# Side-chain swaps in a minibinder against a BON domain protein

Our target is a BON domain-containing protein from Rosistilla.

Target sequence: MRTDIPGTLEVPMRRDLAASPTIDNAYALLASSPHFRYGHHGLTIREDADGSLEIDGRVMSYFLKQAVQEAIRPLGVTIVNRVNVA

Starting binder: SRVERVARRMLEEDPEAVLEEVRGDTTLLILLVAYLIDVERRKGIEKIPEIVRLVFRRIKANDEARARRLLRNLEENAGEDLEKFRRIFREVLA

This is the structural model for those sequences.
């Protein structure tokens, strides 16, 4: 008797992530930047009600604060850069 | 990296001549200014403030809105050790 083919966990609601493609695109652009090659630890990006993106977090240099903003600039949205420089 | 190589050349050669080679790449110029500010914070190289003024003037000429945003970012999240650069940016934008 052959039962079904299990092996995939049902993951509800991954479609929530698709409902915010701008955020997904922003993280993809950041991950593609050579300045954040091993991740963007301590950075969070959220979308405000007016469609702008707010970036929060902490980086070790002013260069990195500007590098975050320049990496996601191709999205063409307003960016509010609230990243702190340690 | 390219920003690091350009910065080194601006410190070792004629910065106006180096700037003319990259003058149209506003993103590079913004990253270059930020990099130079970090170097000044660590090492205190006396010629950096005037090089930053030169580069920021070009950023303004290329895209004034991005230049003003750069000043806002410097004013919002930087310590008192960056006040000379805030003053430079304000003077250029005045």
């Amino acid at each position: 008797m052959r039962t079904d083919i299990p092996g995939t966990l049902e993951v509800p609601m991954r479609r929530d992530l698709a409902a915010s493609p701008t955020i997904d695109n922003a993280y993809a652009l950041l991950a593609s930047s050579p300045h954040f090659r091993y991740g963007h630890h301590g950075l969070t990006i959220r979308e405000d009600a007016d469609g702008s993106l707010e970036i929060d977090g902490r980086v070790m240099s002013y260069f990195l604060k500007q590098a975050v903003q320049e990496a996601i600039r191709p999205l063409g949205v307003t960016i509010v850069n609230r990243v702190n420089v340690a | 990296s390219r920003v690091e190589r350009v910065a080194r050349r601006m410190l070792e050669e004629d910065p106006e001549a180096v700037l003319e080679e990259v003058r149209g790449d506003t993103t590079l110029l913004i990253l270059l200014v930020a990099y130079l500010i970090d170097v000044e914070r660590r090492k205190g190289i006396e010629k950096i403030p005037e090089i930053v003024r030169l580069v920021f003037r070009r950023i303004k000429a290329n895209d004034e809105a991005r230049a003003r945003r750069l000043l806002r970012n410097l004013e919002e999240n930087a310590g008192e050790d960056l006040e000379k650069f805030r003053r430079i940016f304000r003077e250029v934008l005045a």

All the structures and effects we discuss are computed predictions, untested by experiment.

## Round 1: R66K/L70I

We begin with R66K/L70I, and predicted binding is much weaker. In our baseline, the starting design, binder Arg66 forms a salt bridge with target Glu70, while binder Leu70 rests against target Tyr62 and Gln66. The variant cannot be placed reliably, so preserving charge and hydrophobicity seems insufficient.

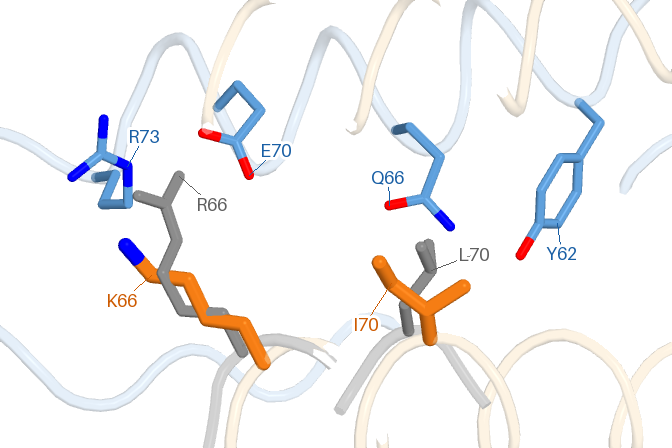
R66K/L70I, with old side chains gray, new ones orange, and target Tyr62, Gln66, Glu70 and Arg73 blue. Each close-up shows one of several predicted models, with close polar atoms joined by dashes; the description keeps to bonds found in a majority of the models.

## Round 2: D38G/R66F

D38G/R66F is expected to reduce affinity sharply. Binder Asp38 hydrogen-bonds to the target backbone at Tyr62 and Phe63. Glycine has no side chain to do that, and phenylalanine cannot form a salt bridge. Either loss could explain why no convincing complex emerges.

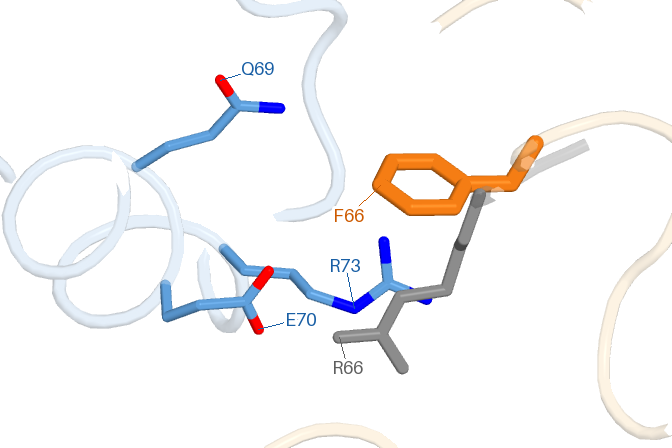
R66F overlaid on the earlier pose, with target Gln69, Glu70 and Arg73.

## Round 3: L70F/L74V

With L70F/L74V, the design is predicted to bind far more weakly. Both binder leucines lie against target Tyr62. Enlarging one and shortening the other may spoil the fit around that ring, though the new arrangement is uncertain.

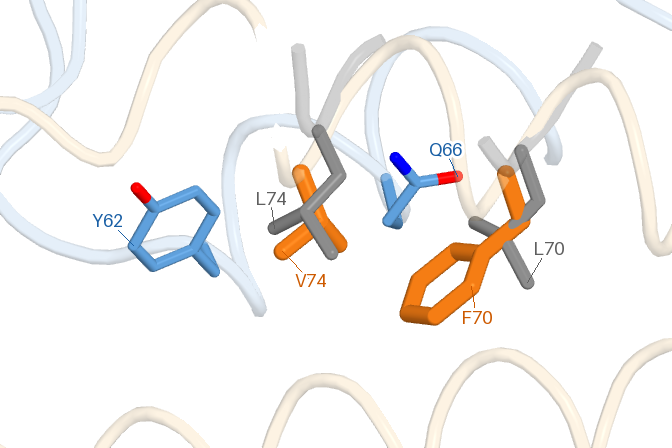
L70F/L74V beside target Tyr62 and Gln66.

## Round 4: I30R/R66K

Next comes I30R/R66K, and predicted binding is weaker. Binder Ile30 touches target Glu70, so arginine might seem a natural partner. But target Arg73 is also nearby and could repel it. Without a dependable structure, we cannot check that idea.

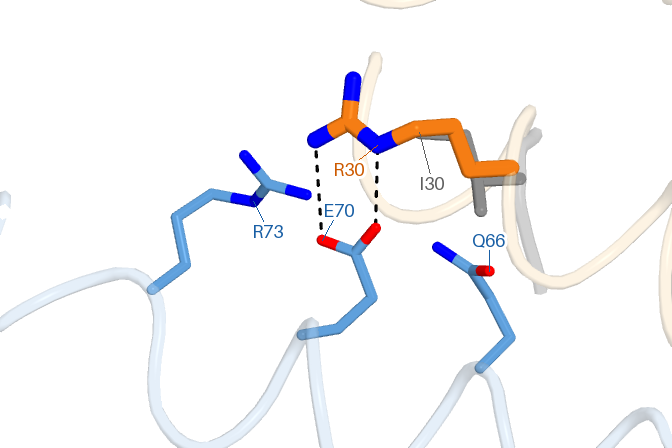
I30R near target Gln66, Glu70 and Arg73.

## Round 5: R66A/N73T

R66A/N73T is predicted to be damaging. Alanine gives up the salt bridge to target Glu70. Threonine still touches target Lys65, but lacks the hydrogen bonds that binder Asn73 makes to target Gln66 and Gln69. Both polar losses may contribute.

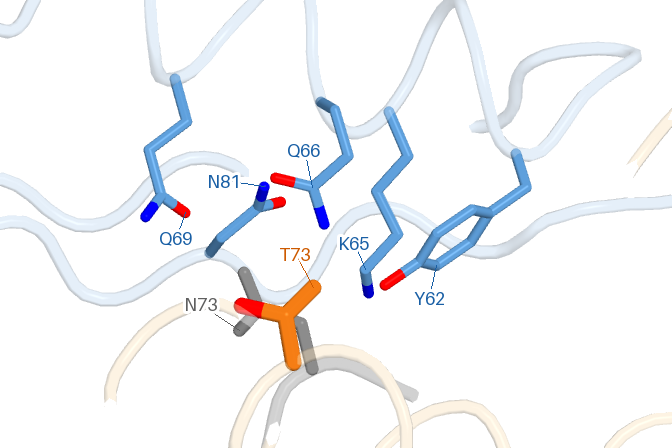
N73T among target Lys65, Gln66 and Gln69.

## Round 6: L31E/N73A

For L31E/N73A, expected affinity falls steeply. Binder Leu31 nestles among target Phe63, Gln66, Ala67 and Glu70. The variant's placement is unclear, but glutamate would presumably bury a charge beside another acid, while alanine cannot supply asparagine's hydrogen bonds.

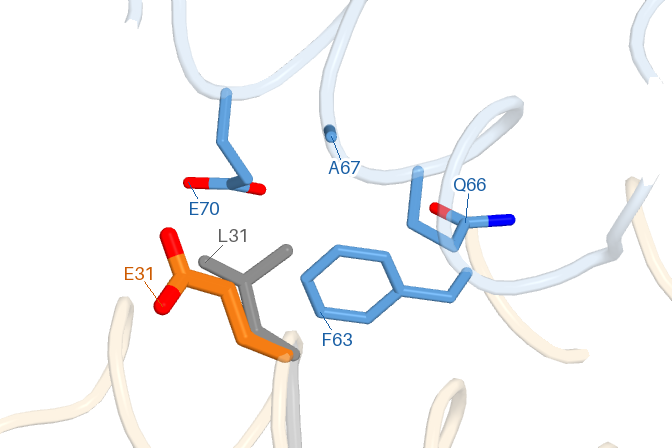
L31E overlaid on the earlier pose, with target Phe63, Gln66, Ala67 and Glu70.

## Round 7: V3I/R66F

V3I/R66F makes predicted binding much weaker. Binder Val3 only grazes target Phe63, whereas binder Arg66 pairs with target Glu70. Losing that pairing is the likelier cause, although we have no trustworthy complex to inspect.

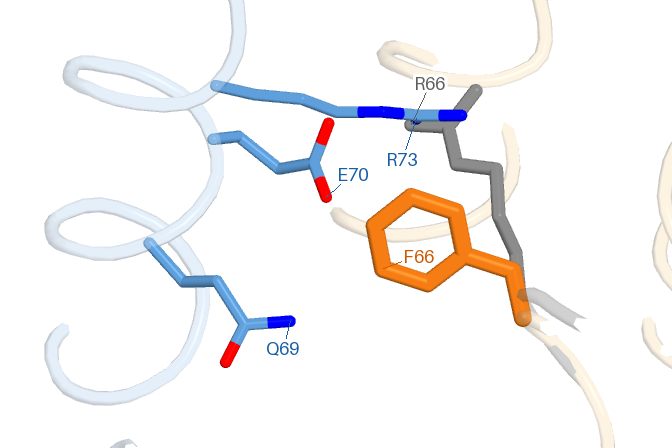
R66F near target Gln69, Glu70 and Arg73.

## Round 8: A34V/N73Q

Now take A34V/N73Q, which is predicted to be highly damaging. Binder Ala34 sits against target Tyr62, Phe63 and Gln66. Branched valine may suit this helix poorly, or the longer glutamine may misplace its amide. The modelled docking is too uncertain to decide.

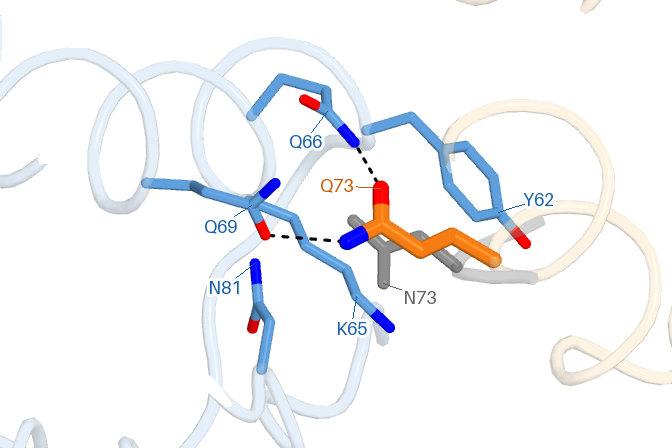
N73Q among target Lys65, Gln66 and Gln69.

## Round 9: V3L/R66K

The V3L/R66K variant is predicted to bind more weakly. Binder Leu3 now reaches target Phe63 properly. Binder Lys66, however, loses the bridge to target Glu70 while staying near positive target Arg73. Lysine apparently keeps the repulsion without the compensating attraction.

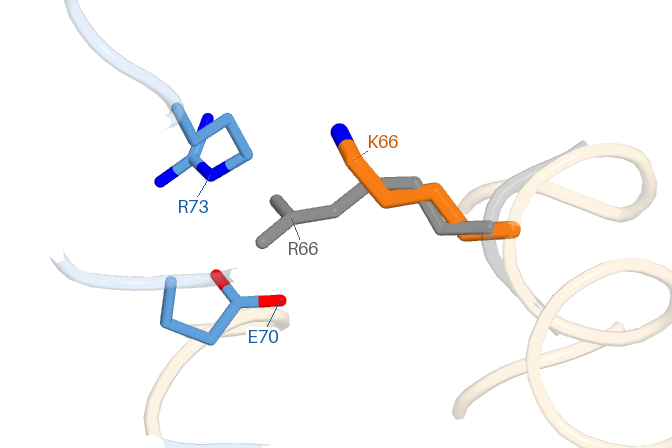
R66K with target Glu70 and Arg73.

## Round 10: A34F/V52I

A34F/V52I is expected to enhance affinity, and becomes our baseline. Binder Phe34 lies against target Tyr62 and Gln66, giving up alanine's contact with target Phe63. Binder position 52 makes no lasting target contact before or after.

The surroundings shift too. Binder Arg41 and Leu82 now meet target Tyr62, and binder Ile30 meets target Gln66. Binder Ile37 leaves that tyrosine, while binder Leu70 loses its backbone hydrogen bond to it and its contact with the glutamine. Repacking around an added aromatic ring plausibly helps, but neither swap is tested alone.

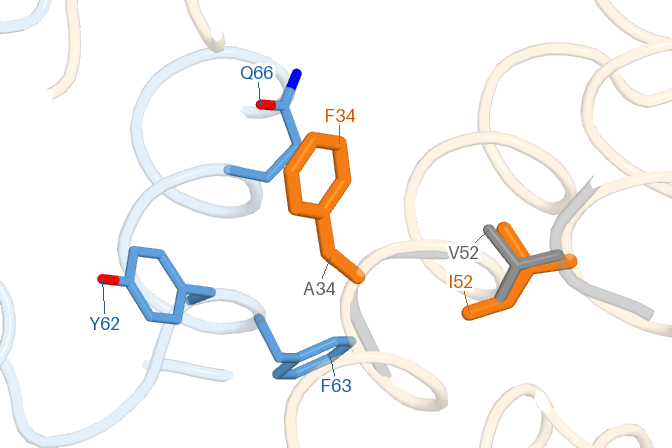
A34F/V52I with target Tyr62, Phe63 and Gln66.

## Round 11: L31I/N77D

Adding L31I/N77D leaves predicted binding far weaker, with no reliable docking. Isoleucine branches closer to the backbone and may fit poorly where binder Leu31 meets target Phe63 and Ala67. Binder Asn77, in a loop, merely brushes target Tyr62 and Lys65, though adding charge there could also matter.

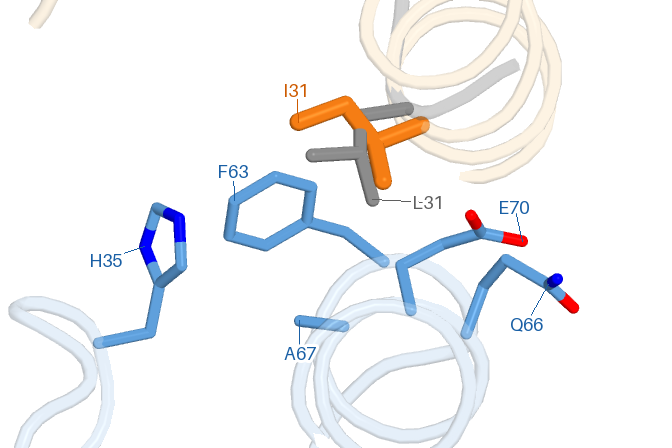
L31I among target His35, Phe63, Gln66, Ala67 and Glu70.

## Round 12: I51T/N73D

With I51T/N73D, the design is predicted to bind more tightly, so we keep both swaps. Neither residue at binder position 51 steadily engages the target. Binder Asn73 by now only skims target Gln69, and aspartate does likewise. The contacts do not explain this gain.

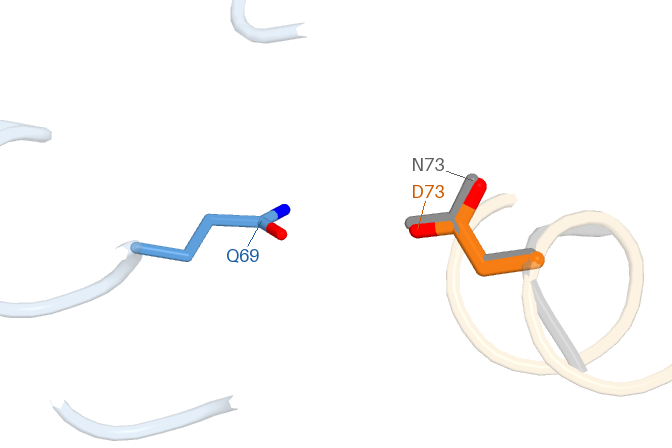
N73D beside target Gln69.

## Round 13: F34L/R41K

F34L/R41K is expected to reduce affinity greatly. Binder Phe34 and Arg41 both press on target Tyr62, and both carry flat groups that their replacements lack. Those shapes may matter, though the variant has no well-defined position on the target.

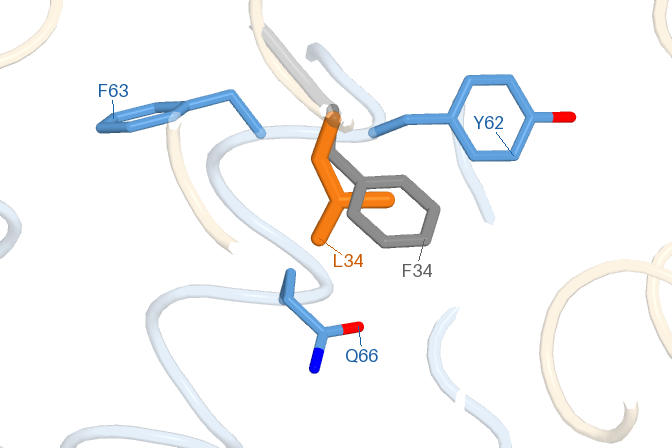
F34L overlaid on the earlier pose, with target Tyr62, Phe63 and Gln66.

## Round 14: L31P/N77H

L31P/N77H is predicted to be severely damaging, and yields no credible complex. Proline removes the leucine that meets target Phe63 and, lacking a backbone amide hydrogen, probably disturbs the binder's helix. We cannot separate out the effect of the loop histidine.

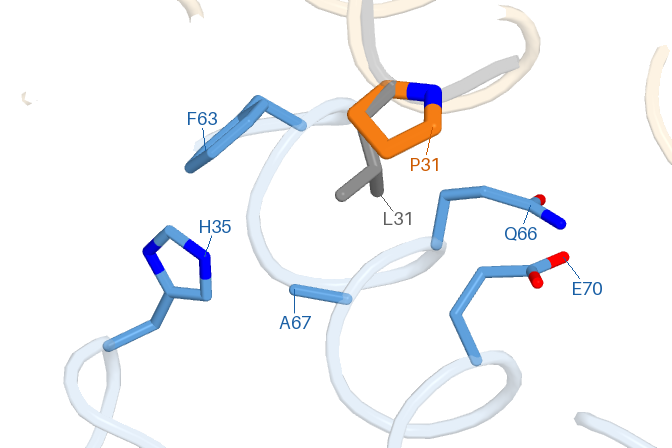
L31P overlaid on the earlier pose, with target Phe63, Gln66, Ala67 and Glu70.

## Round 15: L11F/F34P

Predicted binding is much weaker with L11F/F34P. Binder position 11 stays off the interface, while binder Pro34 touches target Tyr62, Phe63 and Gln66. Binder Asn77 gains contact with that tyrosine, but binder Thr27 loses its hydrogen bond to target Glu70. Losing the ring and straining the helix could both be costly.

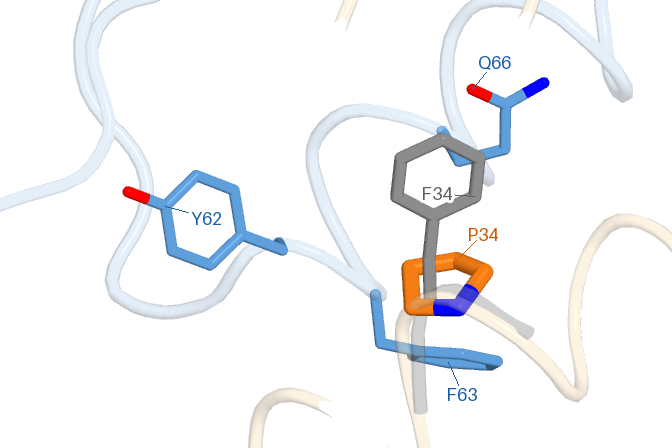
F34P against target Tyr62, Phe63 and Gln66.

## Round 16: L11F/D63S

L11F/D63S is predicted to be advantageous, and joins the baseline. Neither binder position holds a target contact, yet binder Arg69 gains a hydrogen bond to target Gln69, and binder Asp73 bonds to target Gln66 and Gln69. Meanwhile, binder Ile30 leaves target Gln66, and binder Leu31 leaves target Glu70.

The benefit looks indirect, perhaps through a shift in the helices. Since L11F also appears in the previous round, proline is the likelier culprit there.

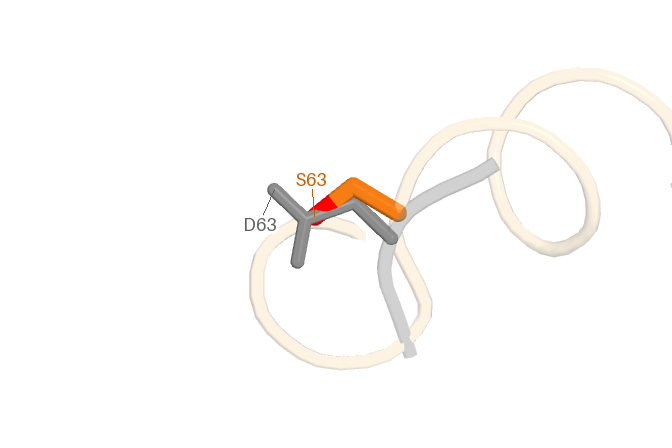
D63S, with no target residue close enough to draw.

## Round 17: I30L/L82G

I30L/L82G brings a large drop in expected affinity, and the docking becomes uncertain. Binder Ile30 touches target Glu70, and binder Leu82 touches target Tyr62. Glycine removes the latter side chain and may loosen its helix, while reshaping position 30 could add to the cost.

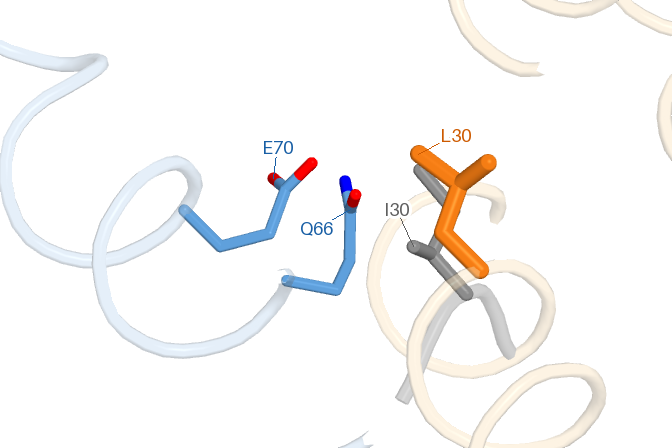
I30L near target Gln66 and Glu70.

## Round 18: Y35F/R69P

Y35F/R69P is expected to reduce affinity, so the baseline stands. Binder Phe35 keeps tyrosine's contact with target Phe63. Proline, however, loses arginine's hydrogen bonds to target Gln69 and the backbone of target Ile79, and binder Asp73 also loses its bond to that glutamine. These losses plausibly outweigh binder Leu31 regaining target Glu70.

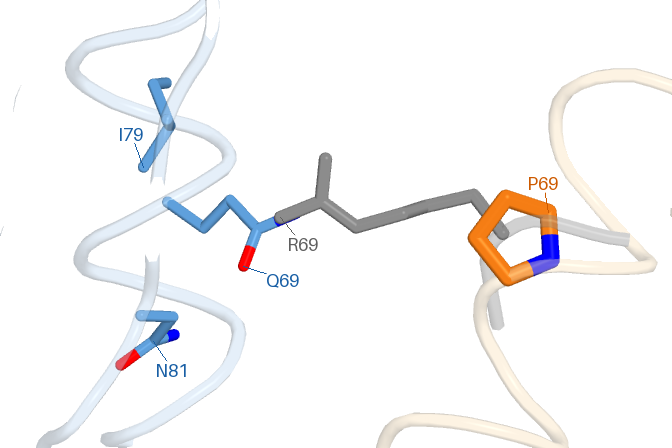
R69P near target Gln69, Ile79 and Asn81.

## The design with A34F/V52I, I51T/N73D and L11F/D63S

Our best design comes from round 16, carries these three pairs of swaps, and is predicted to bind far more tightly than the start, with a confidently modelled interface.

Final binder: SRVERVARRMFEEDPEAVLEEVRGDTTLLILLVFYLIDVERRKGIEKIPETIRLVFRRIKANSEARARRLLRDLEENAGEDLEKFRRIFREVLA

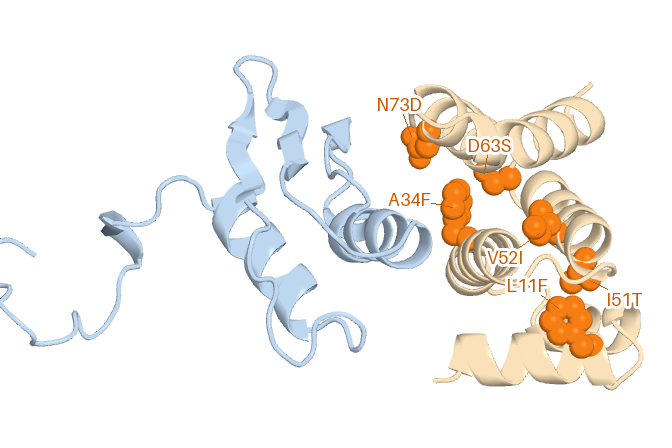
The whole final complex, with the target pale blue, the binder pale orange and changed side chains as orange spheres.

So what does this target want? The predictions favor close packing around target Tyr62 and Phe63. The binder surrounds the tyrosine with aromatic Phe34, long Arg41 and hydrophobic Leu82, and meets the phenylalanine with Val3, Leu31 and the ring of Tyr35. Binder Asp38 supplies a short acidic side chain for the target backbone there.

They also favor precisely placed polar groups. Binder Thr27 and Arg66 hold target Glu70, binder Asp73 bonds to target Gln66 and Gln69, and binder Asn77 bonds to target Lys65. Binder Arg69 reaches target Gln69 and the backbone of target Ile79.

As for what to avoid, every variant replacing binder Arg66 has weaker predicted binding, even with lysine. The predictions also disfavor proline in the contacting helices, glycine at binder positions 38 and 82, charge or altered branching at 31, and reshaping the leucines at 70 and 74. Because the swaps all come in pairs, each single-position preference remains an inference.